Mutations in a helical minibinder designed against a Microbacterium DUF559 domain-containing protein

The site on this target, a DUF559 domain-containing protein from Microbacterium, posed a problem of mixed chemistry. Its helices presented nonpolar and aromatic side chains alongside acidic and basic ones, so a binder had to cover an oily surface without stranding the nearby charges away from water. Nothing was measured at the bench: all structures and all effects on binding were computed.

Target sequence: MTTPASTWAMLGGELSERWLVILGDHFVRVPRDHRGRAMPNARLATPAQLEAAALAPGRRHRKALVRALTSVRVGSASRLETEYRLDAEAARLPHMDLDVEVRGADGALIAIVDGMHRAFDLIVEVEGDHHRTDRAQWNRDIDRTAALAAQGWEVVRLTSRRIRDGSATSVVRSALHRHGWSGPRGH

Starting binder sequence: MKKVIKKAKKALKDFRDDNPDDEDAKEIVKVLKIMFKIFGDDDDEEDLKLILRIIKFIRRAFNRRRRRR

The 69-residue binder faced the target with its second and third helices and the loop between them. Each mutant was made from the best design so far, called the reference, and was compared with it. The starting binder served as the first reference.

The first mutant changed M to Q at position 35 and F to L at position 39, both in binder helix 2. M35 had rested against target L11, L15 and L23, and F39 against target W19, I22 and R79. Modeling suggested that, with these mutations, the binder lost affinity for the target. The mutant could not be placed reliably, and the reference was kept. A polar amide among leucines was a plausible liability, as was the loss of the aromatic ring, but the two effects could not be separated.

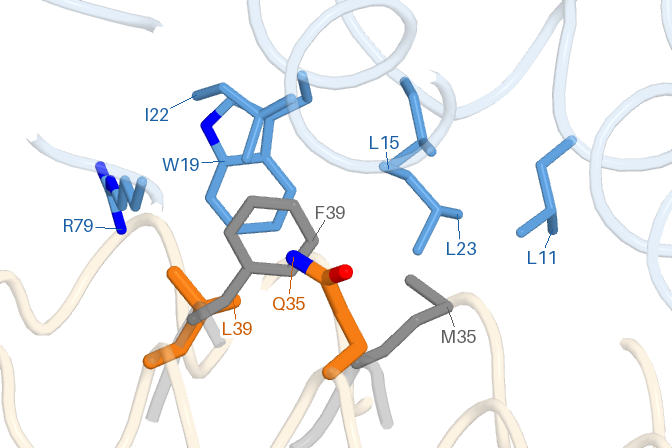
M35Q and F39L, laid onto the earlier design's pose near target L11, L15, W19, I22, L23 and R79, with old side chains in gray, new ones in orange and target residues in blue. Throughout, dashed lines are the polar contacts of just the one model drawn; the description keeps to bonds found in a majority of the models.

The next mutant combined I to S at position 28, in helix 2, with F to R at position 57, in helix 3. I28 had touched target T2, while F57 had lain against target L11 and E14. The model estimated that the pair diminished binding, and it was discarded. No dependable bound structure emerged. Arginine might in principle have paired with target E14, but both mutations gave up nonpolar packing surface, and either could have caused the loss.

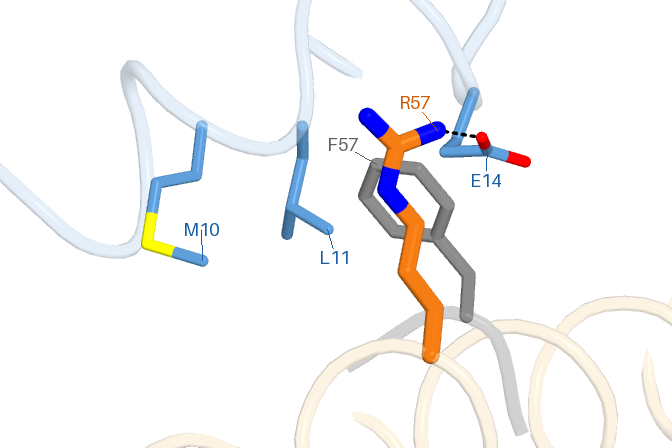
F57R beside target M10, L11 and E14.

I to T at position 38 altered a helix 2 residue that had leaned on target H26. Predicted binding to the target was diminished, so I38 stayed. The mutant's position on the target was uncertain. Threonine retains the branched shape of isoleucine but is smaller and carries a hydroxyl, which suggested that this position needed nonpolar bulk.

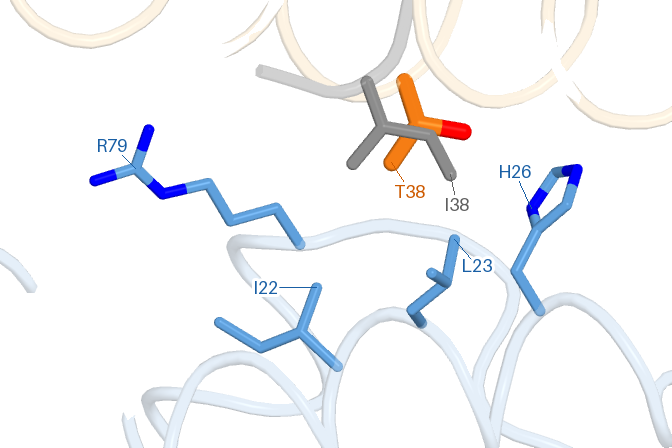
I38T near target I22, L23, H26 and R79.

E to S at position 27 was then tested together with D to N at position 47. E27, in helix 2, had contacted target T2, and D47, in helix 3, had packed against target W19 and formed a salt bridge with target R79. This binder was predicted to hold the target about as well as the reference, which remained in place. S27 kept the contact with T2 and added a hydrogen bond to its backbone, while N47 stayed against W19 without the salt bridge. Binder M35 and I51 also reached W19, and binder R53 paired with target E14. These gains may have offset the lost charge pair.

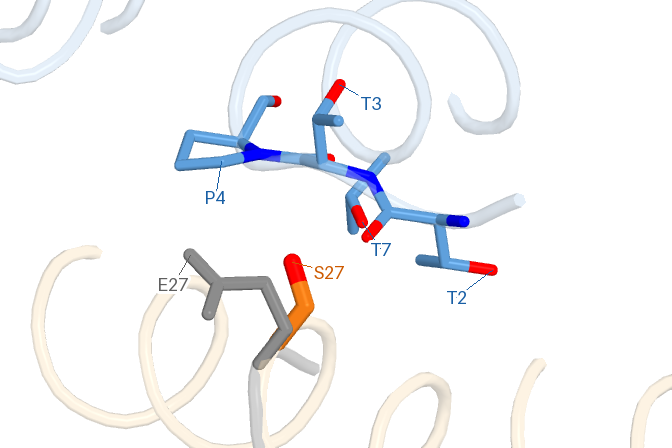
E27S near target T2, T3, P4 and T7.

Another mutant changed L to F at position 50, where the helix 3 leucine had sat against target W19. With this mutation, the complex was expected to be less stable, and L50 was retained. The model found no convincing arrangement for the complex. Although two aromatic rings can pack well together, the space beside W19 may have been too tight for a larger, stiffer side chain.

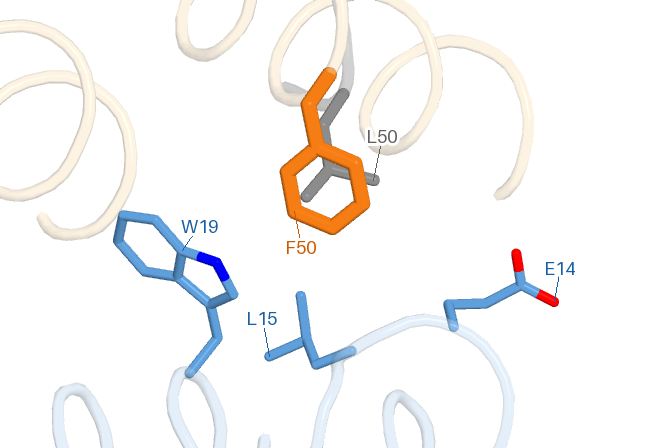
L50F near target E14, L15 and W19.

E to D at position 27 shortened the side chain that had touched target T2 while keeping its charge. Modeling suggested that the binder lost affinity, so the mutation was dropped. Its binding mode was unresolved. Length alone was an unlikely cause, since the still shorter serine had been tolerated alongside D47N. Aspartate holds its charge close to the backbone and is a poor helix former, and either property may have mattered.

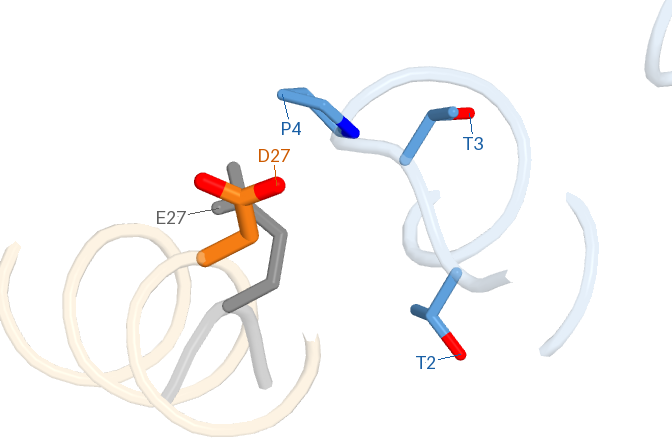
E27D near target T2, T3 and P4.

M to I at position 35 replaced the methionine lying among target L11, L15 and L23 with another nonpolar residue. The model estimated that this diminished binding, and M35 was kept. No trustworthy complex was obtained. Isoleucine branches next to the backbone and has less reach. Together with the earlier glutamine mutant, this was consistent with a need for a side chain both flexible and nonpolar.

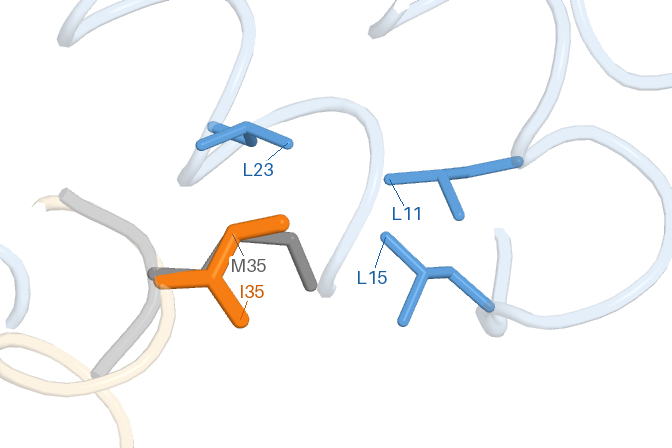
M35I among target L11, L15 and L23.

R to L at position 53 changed a helix 3 residue that had made no persistent contact with the target in the reference. Computed binding was diminished, and the arginine stayed. The mutant did not settle clearly on the target. The reference's contacts did not explain the loss, although R53 had reached target E14 in the E27S and D47N mutant, and leucine could offer that acid no opposite charge.

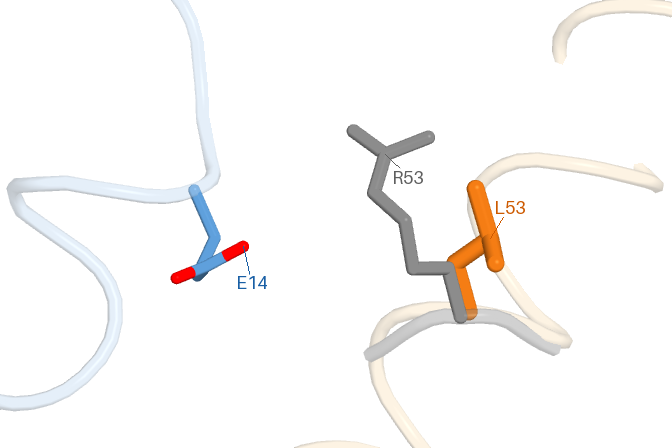
R53L beside target E14.

R to W at position 65 fell near the end of helix 3, where the arginine had only grazed target T2. This binder was predicted to stick to the target better than the reference, and it became the new reference. W65 also made only glancing contact with T2, but the interface shifted elsewhere. Binder R53 formed a salt bridge with target E14 and a hydrogen bond to its backbone, and binder F39 reached target L15. Packing was lost between binder E27 and target T2, binder I34 and target F27, and binder M35 and target L15. The tryptophan's own contact explained little, so the benefit may have come from this reseating.

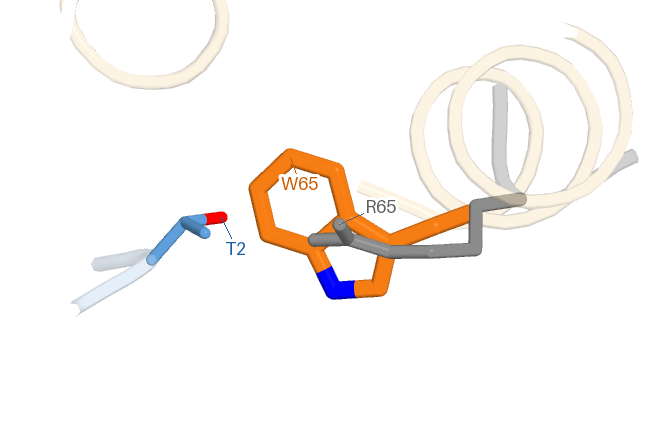
R65W beside target T2.

On the W65 background, a mutant changed E to F at position 27, where the glutamate now only brushed target T2 and P4. The resulting complex was expected to be less stable, and E27 was retained. The new ring did pack against T2 and P4, but binder R53 lost both its salt bridge and its hydrogen bond to target E14. Added packing at one edge had apparently been bought at the cost of a more useful polar contact elsewhere.

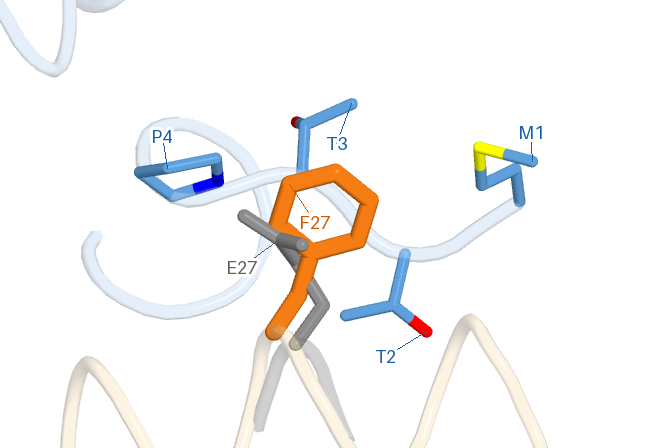
E27F near target M1, T2, T3 and P4.

F to Y at position 39 added a hydroxyl to the ring that lay against target L15 and W19. Modeling suggested that the binder lost a great deal of affinity, and the mutant was set aside. It could not be positioned with any certainty. The hydroxyl may have crowded this nonpolar patch or been buried there without a hydrogen-bonding partner.

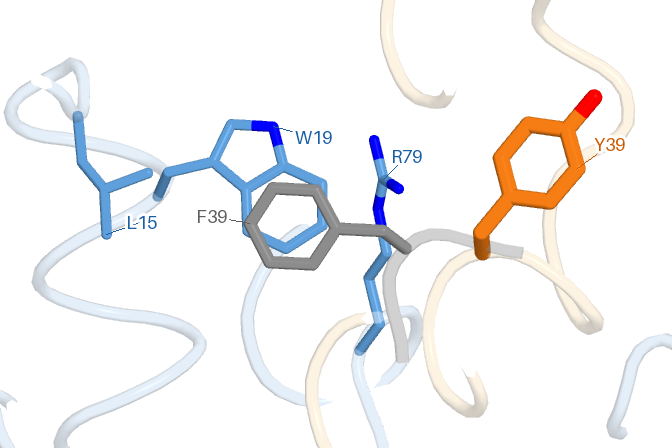
F39Y near target L15, W19 and R79.

D to N at position 47 was next combined with F to W at position 57. Binder D47 had contacted target W19 and paired with target R79, and binder F57 had covered target L11 and E14. The model estimated that the combination diminished binding, leaving the reference unchanged. The bound structure was poorly defined. Because N47 had been tolerated before, the bulkier tryptophan was the likelier cause, though that earlier mutant had a different background and a possibly compensating second mutation.

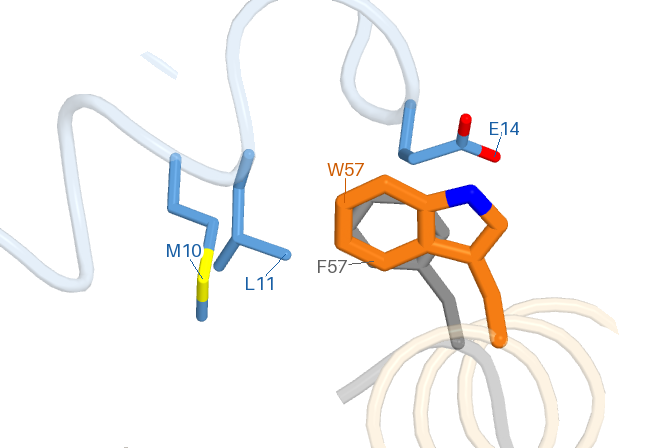
F57W beside target M10, L11 and E14.

I to Y at position 28 enlarged the helix 2 side chain that had rested on target T2. Predicted binding was sharply diminished, and I28 was kept. No reliable placement was found. The long aromatic side chain may have been too large for the space by the target's N-terminus. With the earlier serine mutant, which also carried F57R, this tentatively pointed to a medium-sized nonpolar residue here.

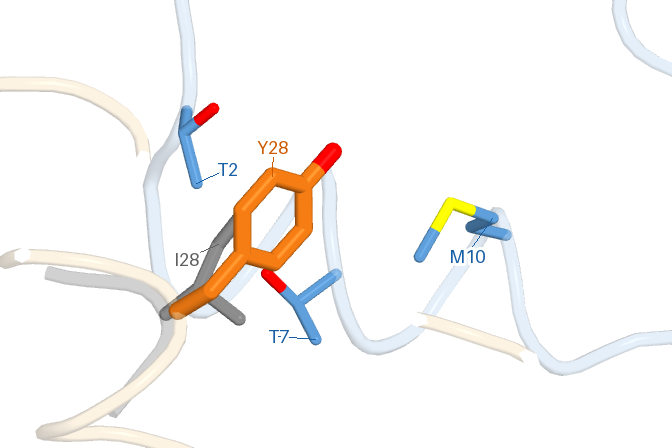
I28Y near target T2, T7 and M10.

K to Y at position 30 changed a helix 2 lysine that had lacked any lasting contact with the target. This binder was predicted to stick to the target far better than the reference, and it took over that role, carrying W65 and Y30 forward. The tyrosine lightly touched target L44, in a loop, while binder I38 and F39 both gained packing against target L23. So light a touch hardly accounted for the size of the gain. The ring may have extended the nonpolar face of helix 2 and helped the whole helix settle onto the target.

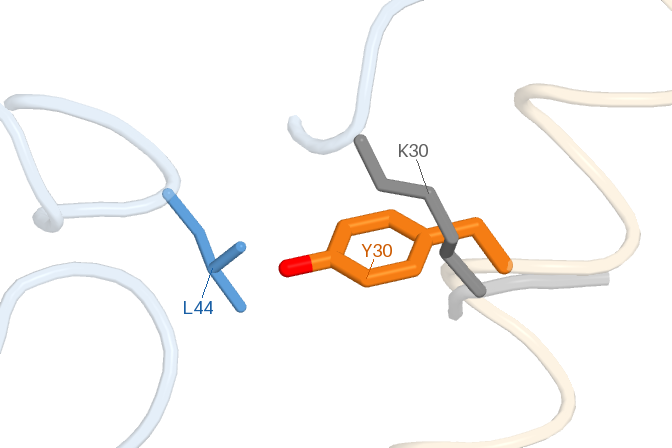
K30Y beside target L44.

R to I at position 53 was then paired with F to M at position 57. Both helix 3 residues had engaged target E14, R53 through a salt bridge and a hydrogen bond to its backbone, and F57 through packing that extended to target L11. With both mutations, the complex was expected to be much less stable, and neither was adopted. The model gave no credible binding mode. Isoleucine could make neither polar contact, in keeping with the leucine result at position 53, but loss of the ring at position 57 may also have contributed.

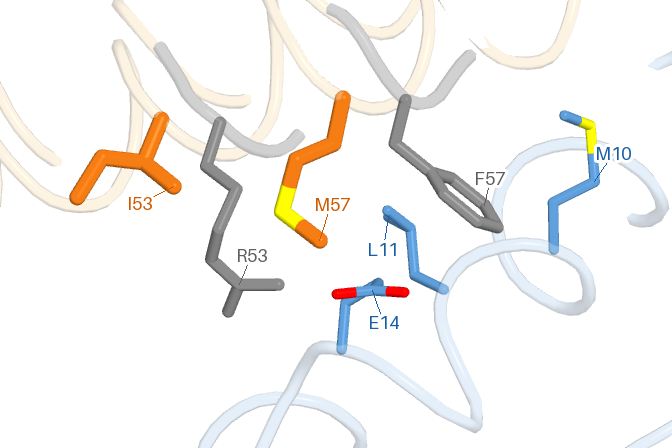
R53I and F57M near target M10, L11 and E14.

A further mutant changed F to M at position 39 and D to S at position 41, toward the end of helix 2. F39 had packed against target L15, W19 and L23, whereas D41 had made no consistent contact. Modeling suggested that the binder gained affinity, and this mutant became the reference. M39 kept W19 and L23, gave up L15, and accepted a hydrogen bond from target R79 through its backbone. S41 just reached R79. In the adjoining loop, binder D42 gained a salt bridge with target R164, although it also came close to the like charges of target E83 and D129. A flexible methionine and one fewer acid may have let this turn approach the target more closely, but neither mutation could be credited alone.

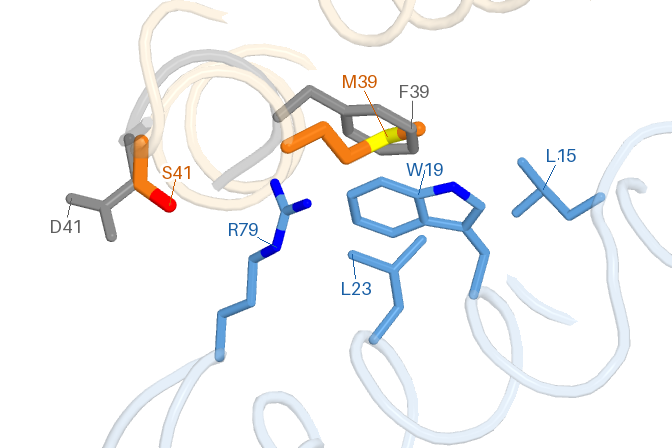
F39M and D41S near target L15, W19, L23 and R79.

G to A at position 40 added a methyl group to a helix 2 residue with no regular target contact. The model estimated that this left binding essentially unchanged, and the reference stood. A40 likewise stayed clear of the target, and binder D42 moved away from target D129. Alanine generally suits a helix better than glycine, but neither that nor the eased repulsion gave a discernible benefit.

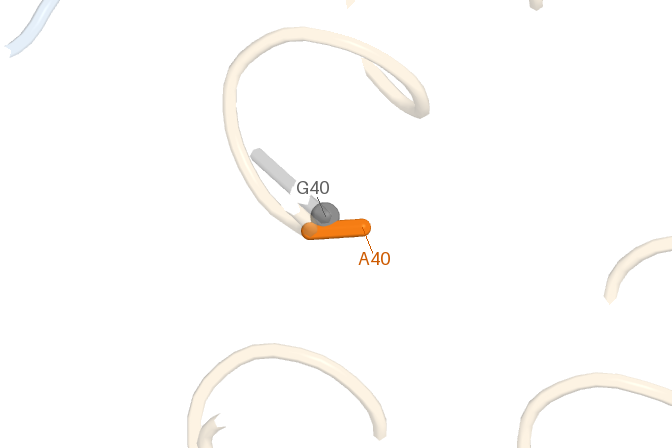
G40A, with no target residue close enough to be drawn.

The best design overall therefore carried K30Y, F39M, D41S and R65W. It was predicted to bind far better than the starting binder, and its interface was modeled with confidence.

Final binder sequence: MKKVIKKAKKALKDFRDDNPDDEDAKEIVYVLKIMFKIMGSDDDEEDLKLILRIIKFIRRAFNRWRRRR

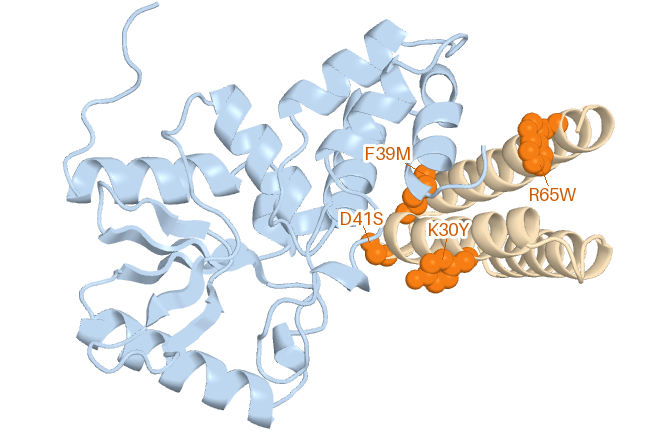
The whole final complex, with the target in pale blue, the binder in pale orange and the side chains that differ from the start as orange spheres.

The predictions favored a binder with a closely fitted nonpolar center. In helix 2, M35 covered target L11, L23 and F27, I38 met target L23 and H26, and M39 lay on target W19 and L23. In helix 3, L50, I54, F57 and I58 spanned target M10, L11, E14, L15 and W19. The preferred side chains were flexible and nonpolar at 35 and probably 39, and aliphatic at 38 and 50. Phenylalanine remained the best choice at 57, although its replacements were only tested alongside other mutations. Binder V31 on target P4, T7 and F27, and binder D24 hydrogen-bonded to target T2, completed this face but were never varied.

Around that center, the predictions favored arginine at binder position 53 to pair with target E14, and aromatic residues at the margins, where the final model placed Y30 beside I34 on target L44 and W65 on target M1 and T2. Binder D42 paired with target R79 and R164, and binder D47 with R79, though the charge at 47 was dispensable in one double mutant. The changes to avoid, by the same predictions, were hydroxyl-bearing replacements at 38 or 39, branching at 35, larger rings at 28 or 50, aspartate or phenylalanine at 27, and an aliphatic residue at 53.